Interviewer: What are the two sequences?

Designer: The target is the molybdopterin synthase sulfur carrier subunit from a Gammaproteobacteria bacterium: MQLMSNTNEITVFYFGSIGDHKQSLPSKYSFEKDYTTGKLWNELQSKIDYSGEILVAVNHTYVDMKYVLKHGDEVAFFPPVTGG

The starting design is a 69-residue minibinder: GPEANPSPEEFEKRKKYLRGMASAVYHHVDSPREKREIRREAERVLGSPDATWRDLERFRRRLLRLAQQ

Predicted structure:
């Protein structure tokens, strides 16, 4: 019997000033279950000296920090845009 | 594809995403020529009522290429 994988993998992009830290950040991230954009950001932020606010998008749409990640999701982190 | 008939709400959410992506890429590229191209294309595609879903996706792919160079 072949064991089924419980591991989900996502691709992560970092834009703007967050991208200045990308050598310290993974482009692929693995997790087992019930992992949110907020938990992901907390983990990533702990590896860099970045204290600014962020926006997060999954599959090219902005989401909140409670979005539950799925295998194959494309996640992007942005600094806040200048809106006015 | 055939599912490229987004609702008006989905269309506006994608435009909102692209405005953020374009801003981040604009401020990150070094080339004045690339900065001008990003601004011009953003105005044309995101400021036009006539832009299609394919126009948005083409712009997204261009921004991604610029971000990764």

Interviewer: And the site?

Designer: It includes the target's strand residues Phe13, Phe15, Ala57, Glu74 and Phe78, loop residues Gly16, His60, Tyr62 and Val81, and the helical Lys22. The binder meets it with helices 1 and 3. All structures and outcomes here are computed, so each verdict reflects a prediction and not a measurement. Every mutation is compared with the parent, the best design so far.

Interviewer: The first trial puts alanine in place of Lys16, in the binder's helix 1. What happens?

Designer: It is predicted to be tolerated, and the parent stays. Lysine lies against the target's Tyr62, whereas alanine hardly reaches it, so that contact seems to contribute little.

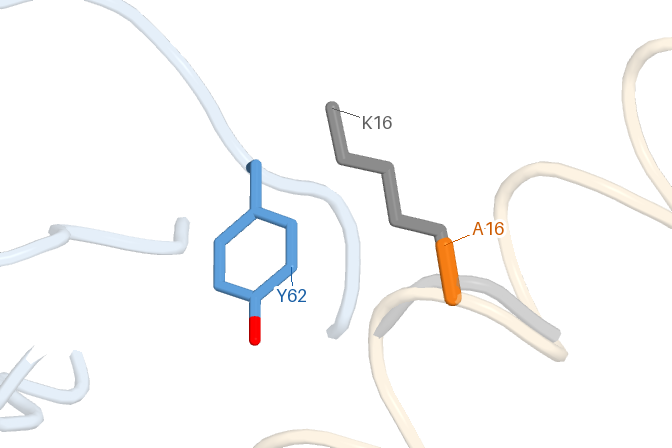
Alanine in place of Lys16 near Tyr62, with the old side chain gray, the new one orange and target residues blue. The close-ups each come from a single predicted structure, whose polar contacts are dashed; the text goes by what most predictions agree on, which may be fewer bonds.

Interviewer: What about leucine in place of Ala24, in the same helix?

Designer: That is a poorer predicted binder, and we drop it. Alanine just grazes the target's Phe15, Gly16 and Phe78, and with leucine there is no reliable pose. The gap is probably too narrow for a larger side chain.

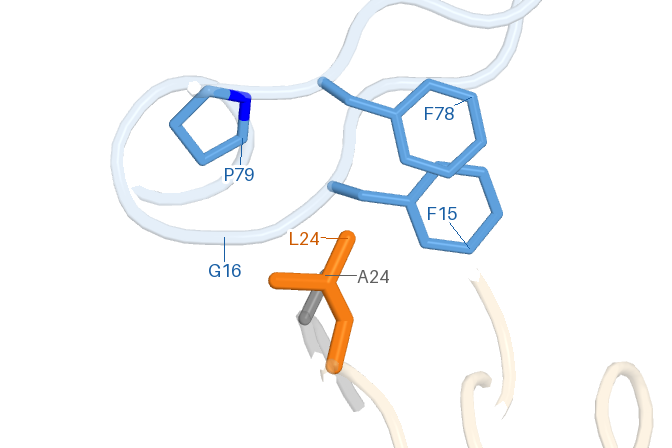
Leucine in place of Ala24, with the target's Phe15, Gly16, Phe78 and Pro79.

Interviewer: And leucine in place of Ala67, in helix 3?

Designer: Predicted affinity decreases, so alanine stays. Its methyl group rests on the target's Phe15, while the leucine variant cannot be placed with confidence. Extra bulk may hold the helix away from the ring.

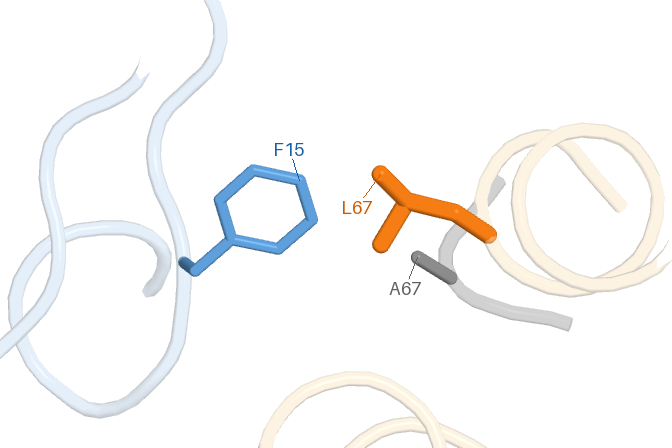
Leucine in place of Ala67, with the target's Phe15.

Interviewer: How does phenylalanine in place of Arg14, in helix 1, fare?

Designer: The modelled interaction is about as strong as before. Either side chain packs against the target's His60, which suggests that this contact needs no positive charge. The binder's Arg60 gains a salt bridge to the target's Glu74, but the parent is not displaced.

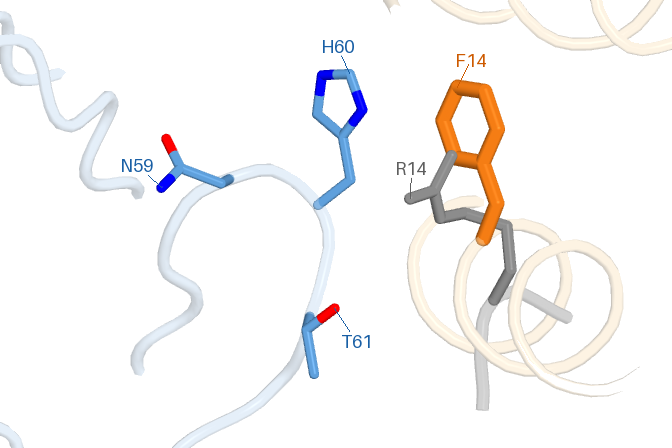
Phenylalanine in place of Arg14, with the target's Asn59, His60 and Thr61.

Interviewer: What does isoleucine in place of Leu64, in helix 3, do?

Designer: Predicted affinity barely moves, and the parent is unchanged. Both isomers cover the target's Phe13 and Phe15. The binder's Val25 now meets Phe15 and its Arg60 pairs with the target's Glu74, with no clear benefit.

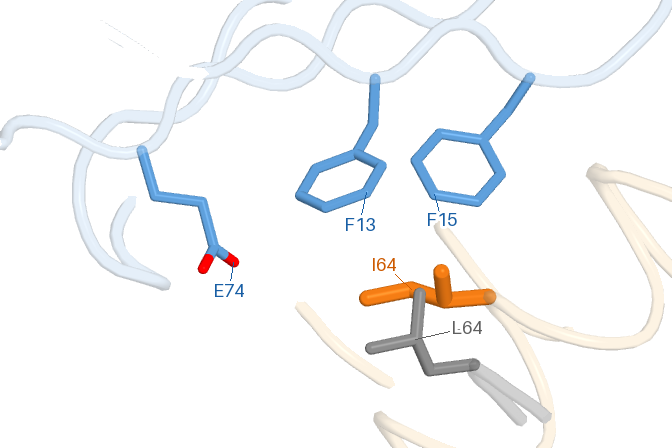
Isoleucine in place of Leu64, with the target's Phe13, Phe15 and Glu74.

Interviewer: And tyrosine in place of Arg60, also in helix 3?

Designer: It is predicted to be neutral, so arginine remains. Tyrosine keeps the packing on the target's His60 and adds hydrogen bonds to His60 and Glu74. Such bonds may only replace those that polar groups already make with water.

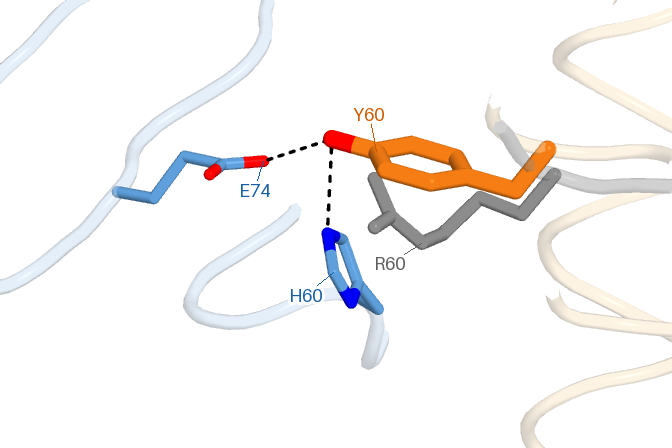
Tyrosine in place of Arg60, with the target's His60 and Glu74.

Interviewer: What comes of isoleucine in place of Met21, in helix 1?

Designer: This is a far better predicted binder, and it becomes the parent. Like methionine, isoleucine sits on the target's Phe15 and Phe78, but its neighbors gain contacts. The binder's Tyr17 reaches the target's Ala76, and its Ala24 settles onto the target's Phe15 and Pro79. I infer that the shorter, stiffer side chain lets the helix seat more snugly on these aromatic rings.

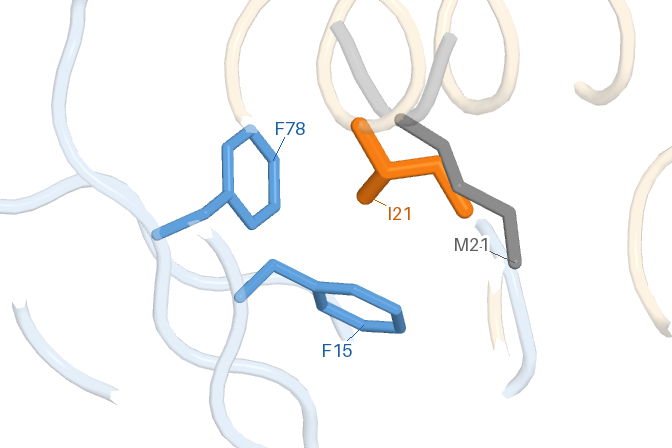
Isoleucine in place of Met21, with the target's Phe15 and Phe78.

Interviewer: On that parent, what about valine in place of Gln68, at the end of helix 3?

Designer: The modelled interaction gets weaker, and glutamine is kept. Both residues make a backbone hydrogen bond to the target's Lys22, so the contacts don't explain the loss. Valine's lower preference for helices is one possibility.

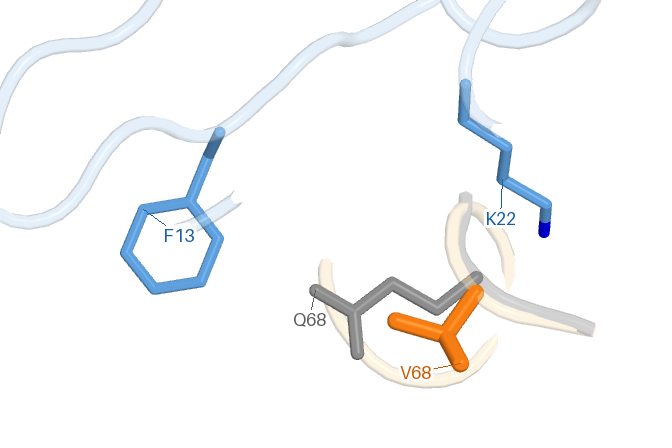
Valine in place of Gln68, with the target's Phe13 and Lys22.

Interviewer: And methionine in place of Leu64?

Designer: It is predicted to be very damaging, and is discarded. Methionine still touches the target's Phe13 and Phe15, but across the interface the binder's Tyr17, Ala24 and His28 lose their packing on the target's Ala76, Pro79 and Asp20, respectively. A longer, unbranched side chain here may disturb how helix 1 sits.

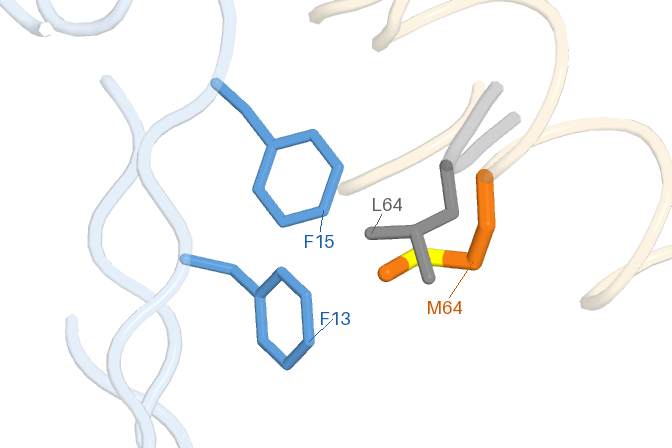
Methionine in place of Leu64, with the target's Phe13 and Phe15.

Interviewer: How does leucine in place of Ala24 do with Ile21 present?

Designer: Predicted affinity decreases sharply, so we keep alanine. In this parent it fits against the target's Phe15 and Pro79, and leucine again leaves the pose uncertain. Both trials at this position point to a lack of room.

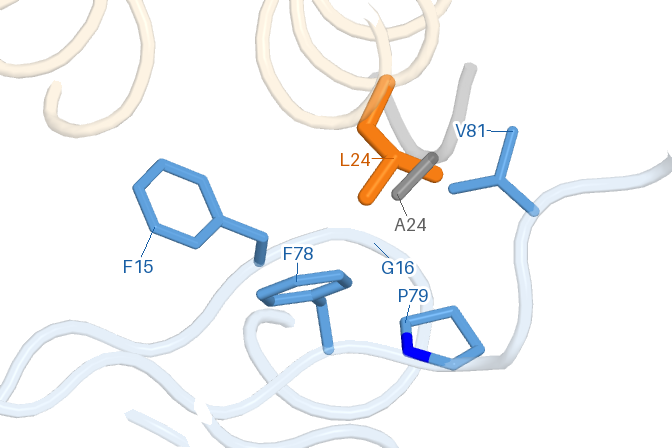
Leucine in place of Ala24, with the target's Phe15, Gly16, Phe78, Pro79 and Val81.

Interviewer: And isoleucine in place of Leu64 with Ile21 present?

Designer: Now it is predicted to be advantageous, and the new parent carries both isoleucines. The target partners are still Phe13 and Phe15, so contacts alone don't account for the gain. Since binder positions 21 and 64 share Phe15, the shape of one may affect the fit of the other. A mutation that is neutral in one parent can help in another.

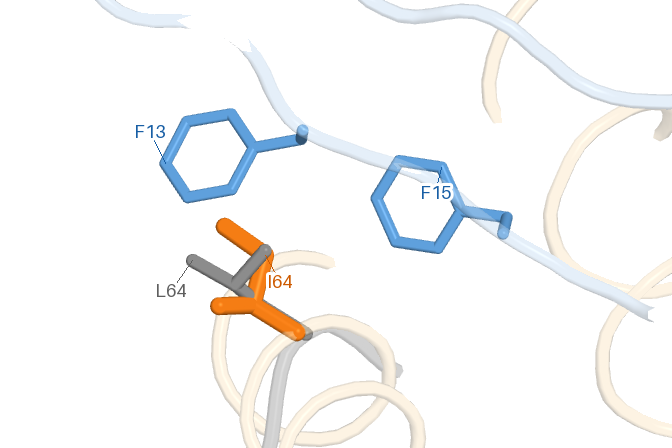
Isoleucine in place of Leu64, with the target's Phe13 and Phe15.

Interviewer: What follows from glutamate in place of His27, in helix 1?

Designer: There is no real change in predicted affinity, and histidine stays. Both lie against the target's Val81, so that contact apparently needs no ring and accepts a charged residue.

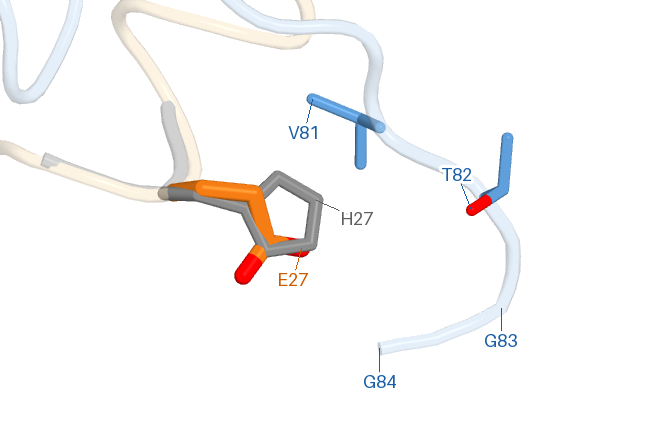
Glutamate in place of His27, with the target's Val81, Thr82, Gly83 and Gly84.

Interviewer: What about isoleucine in place of Val25, in the same helix?

Designer: It is predicted to be tolerated, but is not carried forward. Both side chains pack on the target's Phe15, and the binder's His28 loses its packing on the target's Asp20. The extra carbon seems to fit without adding anything overall.

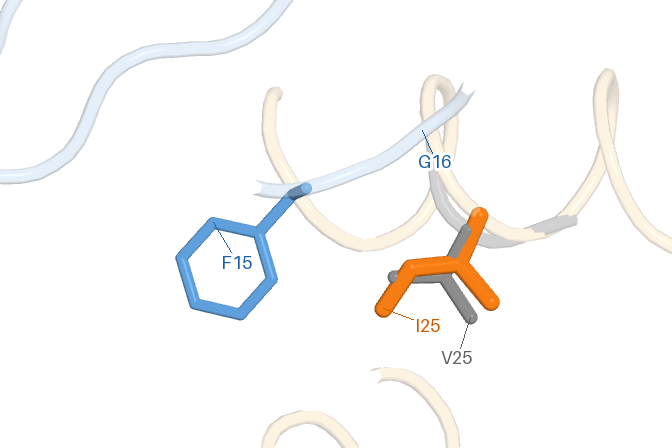
Isoleucine in place of Val25, with the target's Phe15 and Gly16.

Interviewer: And aspartate in place of Glu3, in the binder's opening loop?

Designer: The modelled interaction holds steady, as does the parent. Neither residue has a lasting contact with the target, and the charge is the same.

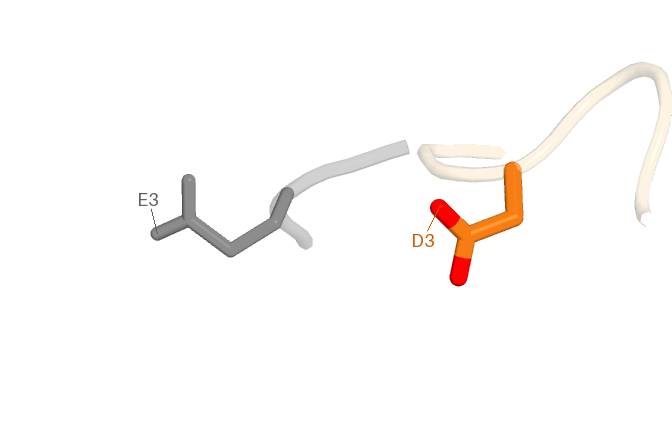
Aspartate in place of Glu3, with the old binder laid onto the new pose and no target residue close enough to draw.

Interviewer: What does alanine in place of Lys16 do on the current parent?

Designer: It is neither a better nor a poorer predicted binder, so lysine remains. Most of the contact with the target's Tyr62 disappears again, and again it seems dispensable.

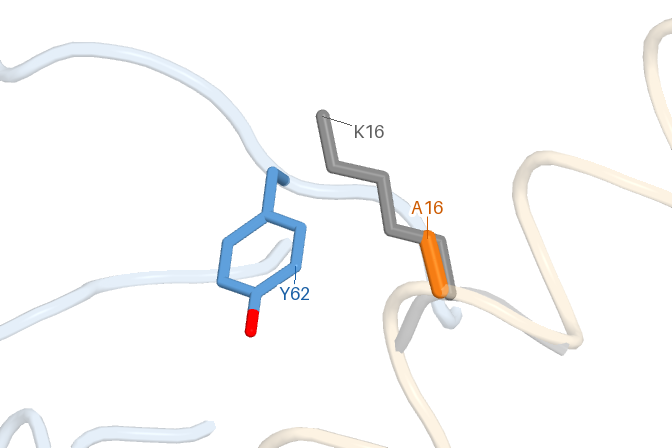
Alanine in place of Lys16, with the target's Tyr62.

Interviewer: And threonine in place of Ser7, in the opening loop?

Designer: Predicted affinity is essentially the same, and serine stays. Neither small hydroxyl side chain engages the target consistently, which probably explains the indifference.

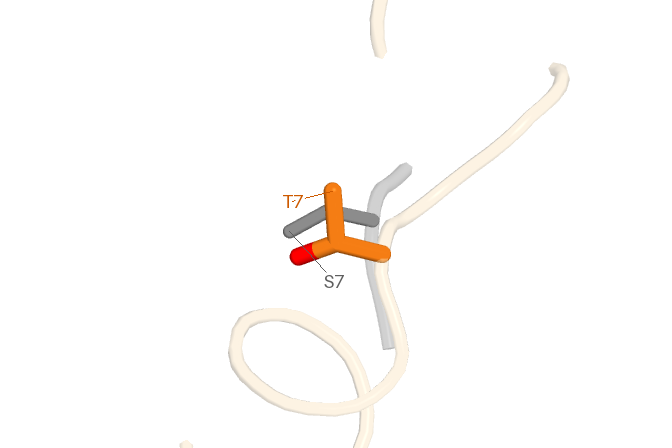
Threonine in place of Ser7, with no target residue close enough to draw.

Interviewer: Which design comes out best overall?

Designer: The one with isoleucine in place of both Met21 and Leu64. It is a far better predicted binder than the start, with a confidently modelled interface: GPEANPSPEEFEKRKKYLRGIASAVYHHVDSPREKREIRREAERVLGSPDATWRDLERFRRRLIRLAQQ

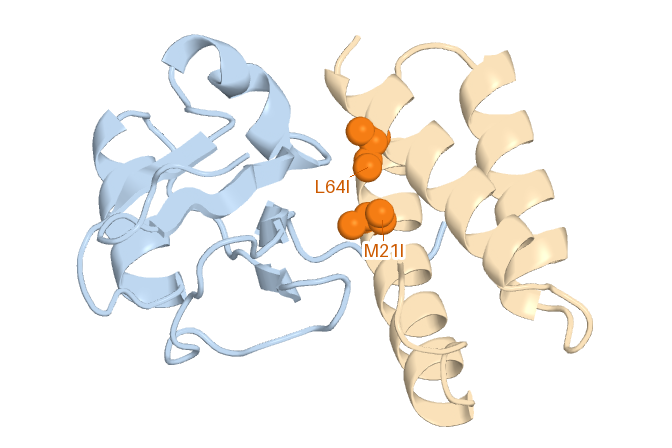
The whole final complex, with the target pale blue, the binder pale orange and the side chains that differ from the start as orange spheres.

Interviewer: So what does this target want from a binder?

Designer: The predictions favor a close hydrophobic fit over the target's Phe13, Phe15 and Phe78. In the binder, that means isoleucine at 21 and, alongside it, at 64, with small alanines at 24 and 67 and valine or isoleucine at 25. The binder's Tyr17 packs on the target's Ala57, His60, Ala76 and Phe78, and its His28 hydrogen-bonds to the target's Asp20, though no trial tests either directly.

Binder positions 14, 16, 27 and 60 accept the alternatives tried, and conservative mutations in the opening loop make no predicted difference. The predictions argue against leucine at 24 or 67, methionine at 21 or 64, and valine at 68. Here they favor well-shaped side chains on the aromatic patch over added bulk or extra polar contacts.